# Mutating a nanobody against a DUF6922 domain-containing protein

A tryptophan in a surface loop offers a binder a broad, flat ring to bury, but when polar and charged groups lie nearby, the binder must also replace the hydrogen bonds that they lose with water. This is the problem posed by the site studied here, on a DUF6922 domain-containing protein from the Microgenomates group. All structures and binding outcomes below are computed predictions, not experimental measurements.

Target sequence: MSNQTLPEYVTKYFWGDDLSQLSLENNESYIVQTILNIGDQQAVKWLLSAVDRSSIINRLPQLKLTPQSANFWNIYLS

Starting nanobody: QVKLEESGGGLVQAGGSLRLSCAASGRTDDIYQAGWFRQTPGKERELVAAINFVDGRIHYADSVKGRFTISRDNAKSTVYLQMNSLKPEDTAVYYCAALLFGSSDDYWGPGTQVTVSS

The two are predicted to dock like this:
Amino acid sequence: MSNQTLPEYVTKYFWGDDLSQLSLENNESYIVQTILNIGDQQAVKWLLSAVDRSSIINRLPQLKLTPQSANFWNIYLS
Amino acid sequence: QVKLEESGGGLVQAGGSLRLSCAASGRTDDIYQAGWFRQTPGKERELVAAINFVDGRIHYADSVKGRFTISRDNAKSTVYLQMNSLKPEDTAVYYCAALLFGSSDDYWGPGTQVTVSS
């Protein structure tokens, strides 16, 4: 799936980022971390369609998440 | 629920400085990101500066880079905007805003007026 432009319902969480430079190619961990922490259901659905589950699962230990969020996402994505 | 309240606005001559404060109360431990926005009549709110509480990322609008500094007090959920070398075009209502863990909604203070006279 092409990921040239992040949808507005995702970019609303990225205050001050240069949206022309914000991409999954260059910022995957940052985008994943943000959506897993503060994204609504629509943003999460987009994330799961745009990024492989295994990539997200493998990143979880490196992301800054609350322990409860990390546990939830480990279970939900497995 | 978080309540945000700005202070420190006022009238200042061009070239002067002001320091805005944003005091947060309520569920302040849940703040993920905070920022300062400004709005002039008839225009949309524009971001001035933002700070991510989790990873420390800071962003500035190009129009304020080198003149404004956003910071936070780690012991308190208080966010500051130091505004130096103020220009008449910086005249606006300045709003503090926050995004919280587990919330799809943003939270806003009532705003504080900054007026820069030539």

Residues are numbered sequentially along each chain, not by an antibody scheme. In the starting model, binder Gln33, Phe37, Leu47, Ala50, Ala97 and Leu99 surround target Trp15, while binder Tyr32 lies against the helical target residues Thr34, Asn37 and Ile38. Each round mutates the parent sequence, meaning the best binder so far, and is judged against it.

## Round 1: Ala97 to Ile

Should the binder carry Ala97 to Ile, its predicted affinity falls sharply. Ala97, in CDR3, rests against target Trp15, and with isoleucine the binder can no longer be placed reliably. The branched side chain probably takes up room that the indole needs.

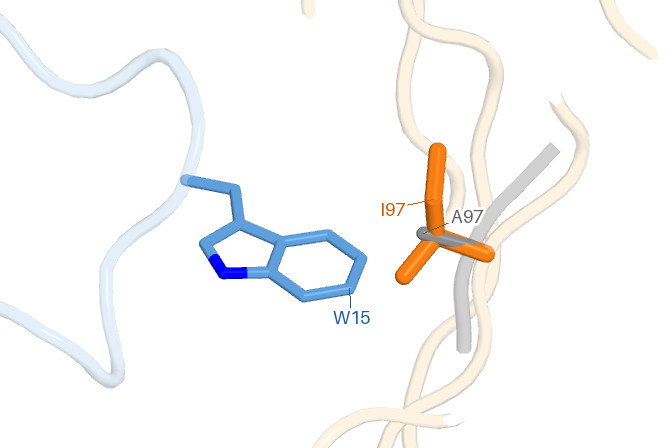
Ala97 to Ile beside target Trp15, with the old side chain in gray, the new in orange and the target in blue. Dashes in these pictures mark polar contacts in a single prediction; the text follows the consensus of the predictions, so the two can differ.

## Round 2: Tyr32 to Trp

In silico, Tyr32 to Trp should lower affinity greatly. This CDR1 tyrosine hydrogen-bonds to target Thr34 and also covers target Asn37 and Ile38, whereas the variant has no dependable binding mode. Tryptophan is wider and lacks the hydroxyl, and either difference may matter.

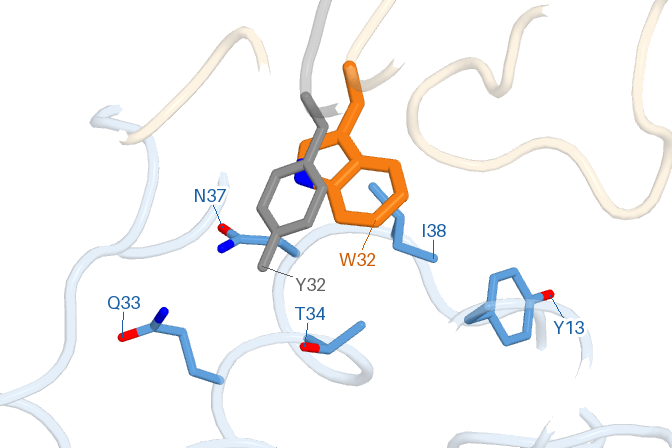
Tyr32 to Trp, with target Tyr13, Gln33, Thr34, Asn37 and Ile38.

## Round 3: Ala50 to Tyr and Ala98 to Leu

In the presence of Ala50 to Tyr and Ala98 to Leu, modelled binding appears diminished. Position 50 (CDR2) still meets target Trp15, and position 98 (CDR3) still only grazes it. However, binder Tyr32 loses its hold on target Thr34, and binder Val54 loses its backbone hydrogen bond to target Lys64. Added bulk may shift the binder, though neither mutation can be blamed individually.

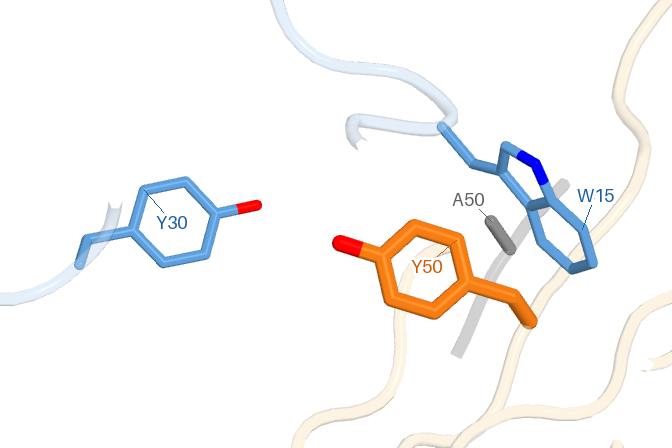
Ala50 to Tyr, with target Trp15 and Tyr30.

## Round 4: Leu99 to Phe and Phe101 to Tyr

Taken together, Leu99 to Phe and Phe101 to Tyr are predicted to favor binding strongly, and both enter the parent sequence. These CDR3 positions keep their partners: target Tyr13, Trp15 and Ile38 for position 99, and target Asn37 and Thr66 for position 101. Phenylalanine may fill its largely aromatic niche more completely, and tyrosine's hydroxyl may suit polar neighbors, but their contributions cannot be separated.

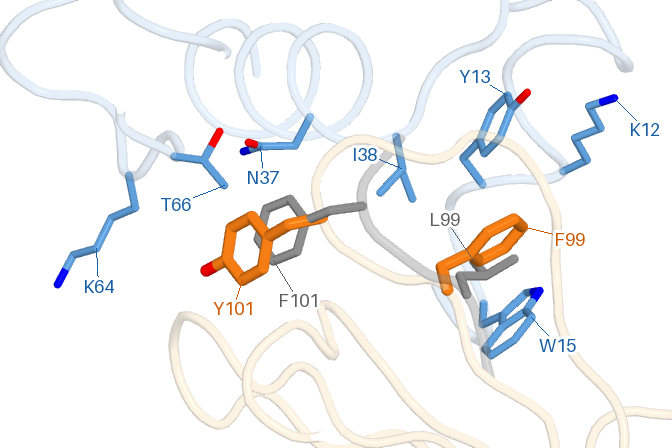
Leu99 to Phe and Phe101 to Tyr, with target Tyr13, Trp15, Asn37, Ile38 and Thr66.

## Round 5: Tyr32 to Ile

For the Tyr32 to Ile variant, we expect much weaker binding than for the parent sequence. Isoleucine touches target Asn37, Ile38 and Thr66 but loses Thr34. Binder Gly102 gives up its backbone bond to target Asn37, and binder Tyr101 slides from target Thr66 to Gln68 and Ser69. A new hydrogen bond from binder Asp55 to target Gln33 does not compensate. Both replacements of Tyr32 suggest that its phenol holds the binder in register.

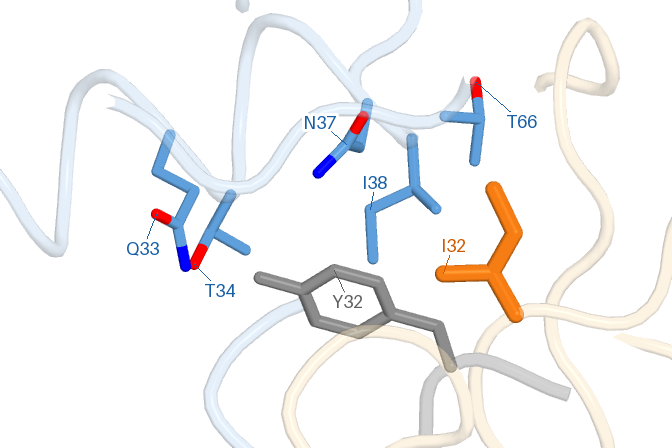
Tyr32 to Ile, with target Gln33, Thr34, Asn37, Ile38 and Thr66.

## Round 6: Ala34 to Trp and Ser103 to Phe

In the variant with Ala34 to Trp and Ser103 to Phe, the computed association is weaker than in the parent sequence. Before and after, position 34 (CDR1) hardly reaches target Trp15, and position 103 (CDR3) only skims target Asn37 and Ile38. The large rings gain no packing, and the contacts do not explain the loss.

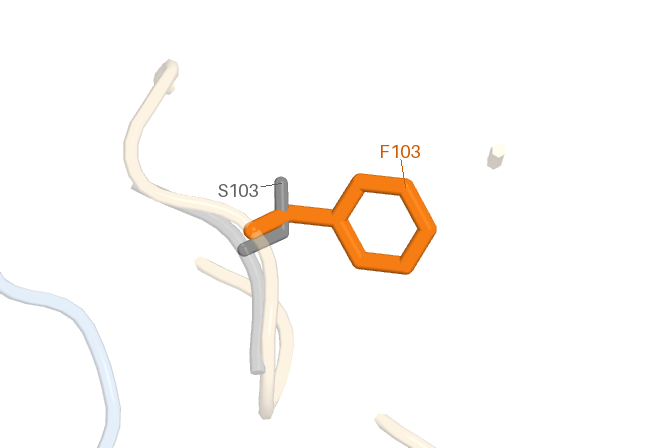
Ser103 to Phe, with no target residue near enough to draw.

## Round 7: Leu100 to Ile

Should the binder carry Leu100 to Ile, its predicted affinity holds roughly steady. Either isomer at this CDR3 position merely brushes target Asn37 and Ile38, so the branching probably matters little. The parent sequence keeps leucine.

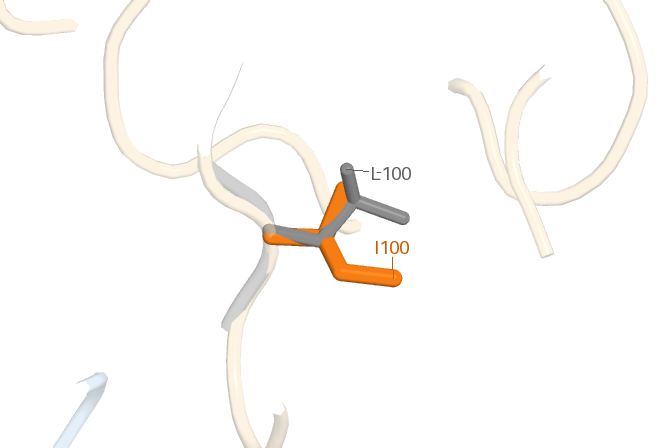
Leu100 to Ile, with no target residue in drawing range.

## Round 8: Gly35 to Asp

In silico, Gly35 to Asp should lower affinity severely. Gly35, in CDR1, lies at the fringe of target Trp15, and the variant yields no trustworthy complex. Aspartate plausibly brings bulk and a poorly solvated charge into the hydrophobic pocket.

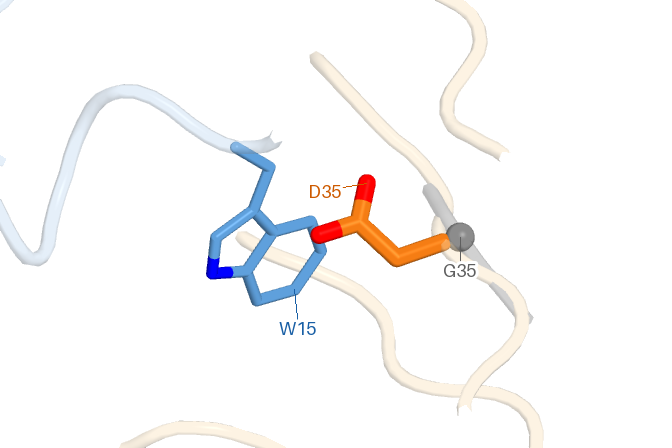
Gly35 to Asp overlaid on the parent's pose, with target Trp15.

## Round 9: Val54 to Ser

In the presence of Val54 to Ser, modelled binding appears enhanced, and the mutation is carried forward. In the parent sequence, this CDR2 valine simply leans on target Lys64. Serine keeps that contact, restores the backbone hydrogen bond to it, and bonds to target Gln33, as binder Tyr32 now does too. A small hydroxyl seems better matched to this polar edge than a branched hydrocarbon.

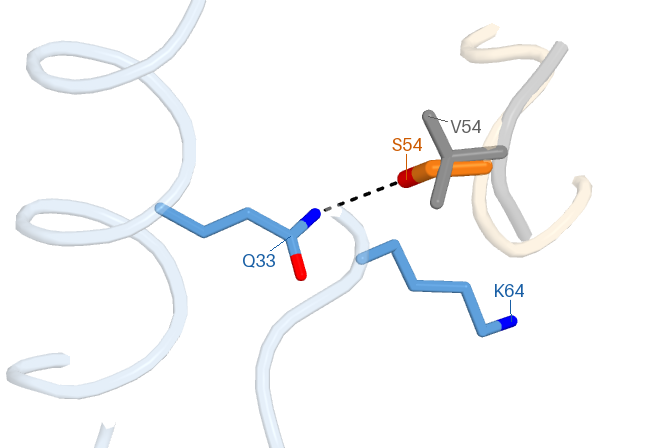
Val54 to Ser, with target Gln33 and Lys64.

## Round 10: Ser54 to Asp

Taken on its own, Ser54 to Asp is predicted to disfavor binding strongly. Aspartate still bonds to target Gln33 and touches target Lys64, but forms no salt bridge. The backbone bond to that lysine disappears, as does the bond from binder Tyr32 to target Gln33. A carboxylate is costly to strip of water and, unlike a hydroxyl, cannot donate a hydrogen bond, which may unsettle this network.

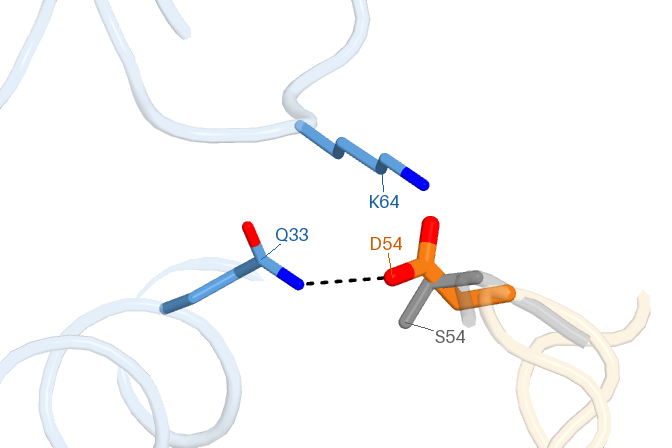
Ser54 to Asp, with target Gln33 and Lys64.

## Round 11: Tyr101 to Asn

For the Tyr101 to Asn variant, we expect far weaker binding than for the parent sequence. Tyrosine spans target Asn37 and Thr66, whereas the shorter amide reaches only Thr66. Polarity alone seems a poor substitute for the ring's surface.

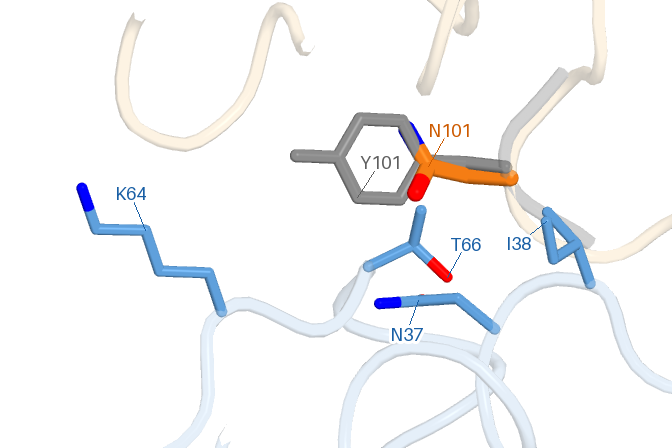
Tyr101 to Asn, with target Asn37, Ile38, Lys64 and Thr66.

## Round 12: Phe99 to Ser

In the Phe99 to Ser variant, computed binding is much weaker than in the parent sequence. Phenylalanine nestles among target Tyr13, Trp15 and Ile38, and without it the binder's placement becomes uncertain. Serine presumably leaves a cavity in this hydrophobic cluster.

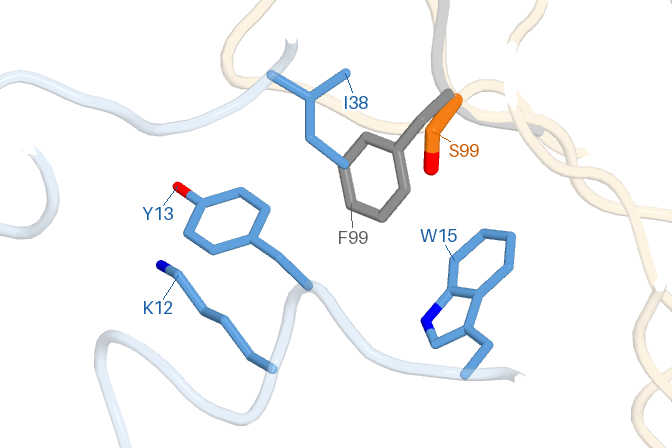
Phe99 to Ser overlaid on the parent's pose, with target Lys12, Tyr13, Trp15 and Ile38.

## Round 13: Arg57 to Trp

Should the binder carry Arg57 to Trp, its predicted affinity is about unchanged, and arginine stays. This CDR2 arginine forms a salt bridge with target Asp17 and lies against target Tyr30. Tryptophan instead covers target Gly16 and Asp17, while binder His59 loses its packing against that aspartate and binder Gln33 gains a hydrogen bond to the backbone of target Trp15. Gains and losses apparently cancel.

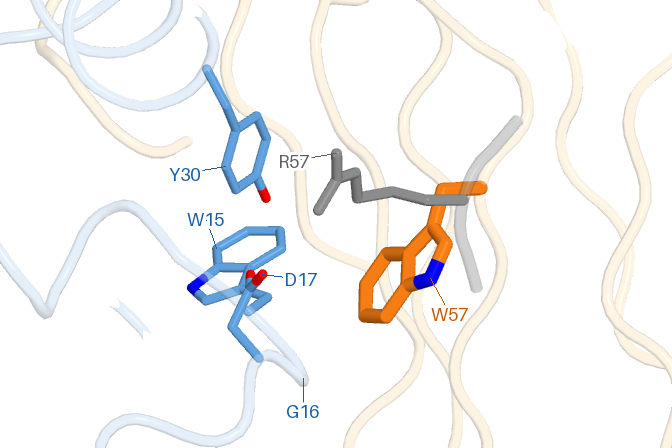
Arg57 to Trp, with target Trp15, Gly16, Asp17 and Tyr30.

## Round 14: Asp55 to Gly and Arg57 to Gln

In silico, Asp55 to Gly with Arg57 to Gln should lower affinity. In CDR2, Asp55 has no persistent partner, and glycine scarcely reaches target Lys64. Glutamine gives up arginine's contacts with target Asp17 and Tyr30 and, unlike tryptophan, offers nothing lasting in exchange. That may explain the decline, although glycine could also loosen the loop.

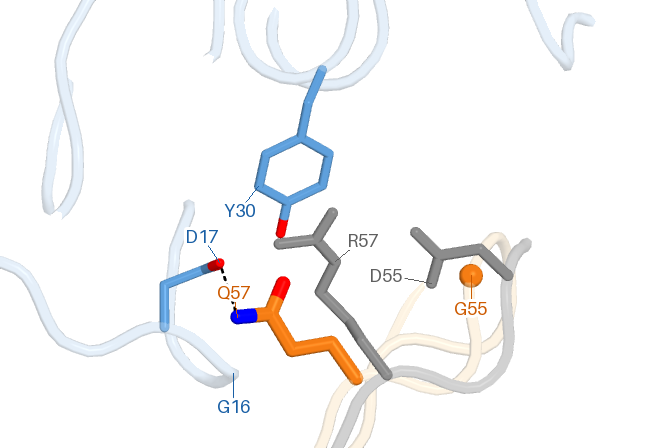
Arg57 to Gln and Asp55 to Gly, with target Gly16, Asp17 and Tyr30.

## Round 15: Tyr101 to Arg

In the presence of Tyr101 to Arg, modelled binding appears greatly diminished. Arginine still contacts target Asn37 and Thr66, so lost partners are not the explanation. Together with the asparagine result, this suggests a preference for a rigid aromatic ring.

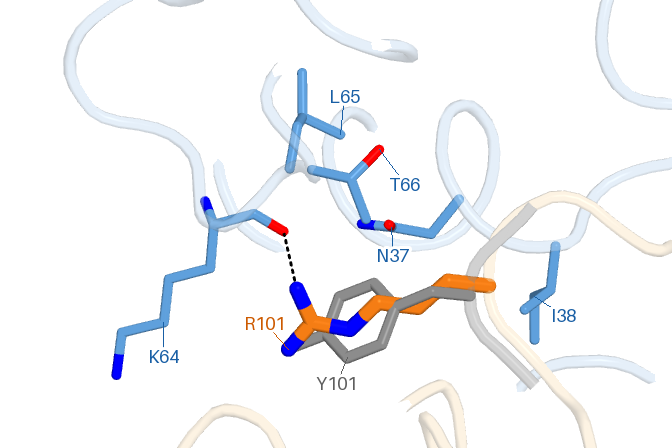
Tyr101 to Arg, with target Asn37, Ile38, Lys64, Leu65 and Thr66.

## Round 16: Gly35 to Leu

Taken on its own, Gly35 to Leu is predicted to disfavor binding heavily. Glycine only just reaches target Trp15, and leucine, like aspartate, leaves the complex without a credible geometry. Since charged and hydrophobic side chains fare alike, lack of space is the likelier shared cause.

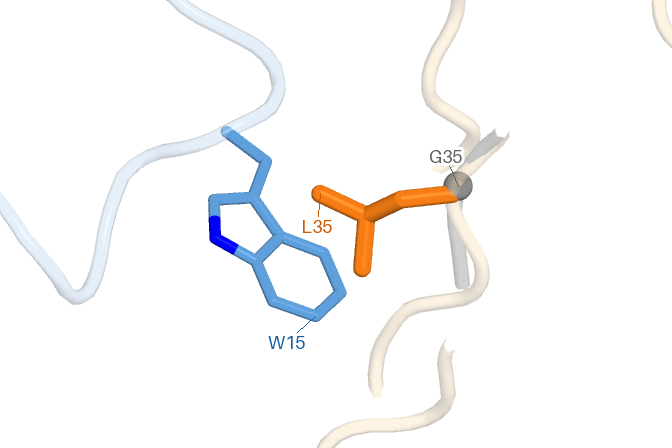
Gly35 to Leu overlaid on the parent's pose, with target Trp15.

## Round 17: Ser104 to Gln

For the Ser104 to Gln variant, we expect binding far below that of the parent sequence. Both residues sit against target Asp40, and binder Arg57 even gains a hydrogen bond to target Tyr30. The contacts leave the loss unexplained, though this part of CDR3 may need a small residue.

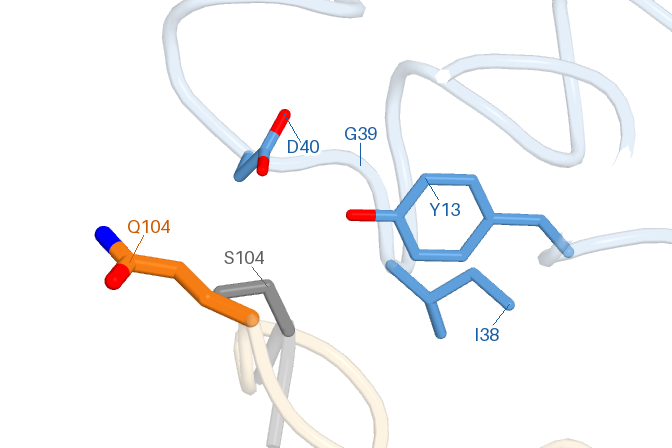
Ser104 to Gln, with target Tyr13, Ile38, Gly39 and Asp40.

## Round 18: Ser103 to Asp

In the Ser103 to Asp variant, computed binding is about as strong as in the parent sequence, which keeps serine. Both residues make only glancing contact with target Asn37 and Ile38, so the charge probably stays solvated. Binder Arg57 again bonds to target Tyr30, without evident benefit.

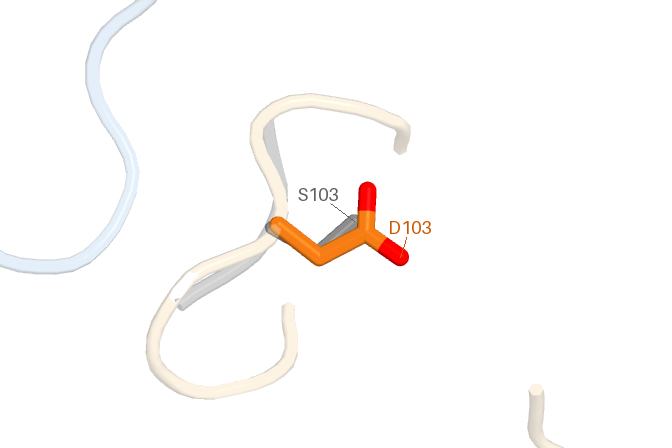
Ser103 to Asp, with no target residue close enough to show.

## Round 19: Asp106 to Leu

Should the binder carry Asp106 to Leu, its predicted affinity rises, and the mutation is kept. The CDR3 aspartate hardly meets target Trp15, whereas leucine settles against the ring, which no longer packs against binder Ala97. Binder Ser103 gains a backbone-to-backbone hydrogen bond with target Asn37, and binder Arg57 bonds to target Tyr30. Replacing a charge with hydrocarbon probably improves burial of the indole.

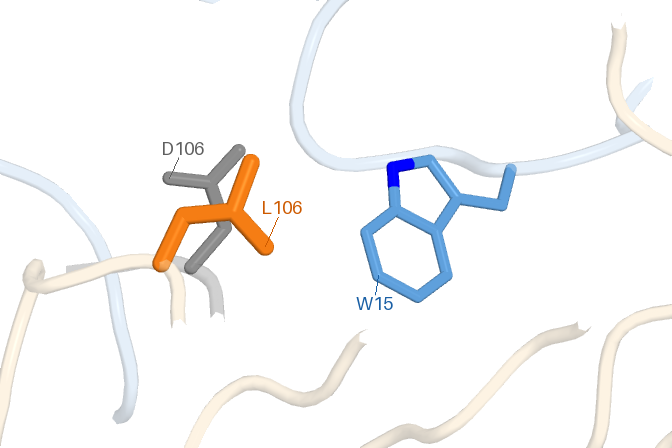
Asp106 to Leu, with target Trp15.

## The resulting design and what the target favors

The best design carries Val54 to Ser, Leu99 to Phe, Phe101 to Tyr and Asp106 to Leu. It is predicted to bind far better than the starting nanobody, and its interface is modelled with confidence.

Final sequence: QVKLEESGGGLVQAGGSLRLSCAASGRTDDIYQAGWFRQTPGKERELVAAINFSDGRIHYADSVKGRFTISRDNAKSTVYLQMNSLKPEDTAVYYCAAFLYGSSDLYWGPGTQVTVSS

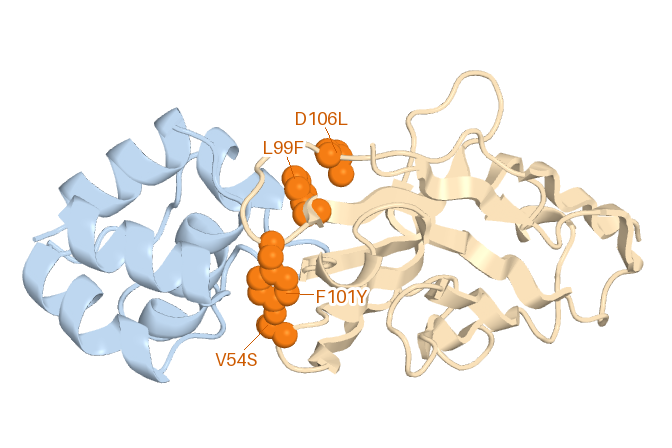
The final complex, with the target in pale blue, the binder in pale orange and side chains that differ from the start as orange spheres.

The predictions favor a close-fitting hydrophobic pocket for target Trp15, lined by binder Phe37, Leu47, Ala50, Phe99 and Leu106, with binder Gln33 bonding to the backbone of target Tyr13. Nonpolar bulk suits binder positions 99 and 106, while Gly35 and Ala97 appear best left small.

Along the target's helical face, they favor binder Tyr32, which bonds to target Gln33 and Thr34, and an aromatic ring at binder position 101 across target Asn37 and Thr66. Small, neutral binder Ser54 suits target Gln33 and Lys64, and the backbone of binder Gly102 and Ser103 holds target Asn37. Binder position 57 accepts arginine or tryptophan, and the peripheral positions 100 and 103 tolerate isoleucine and aspartate respectively.

In the binder, the predictions argue against crowding positions 35 and 97, exchanging Tyr32 even for tryptophan, trading the rings at 99 and 101 for polar or charged side chains, placing an acid at 54, and lengthening Ser104 to glutamine.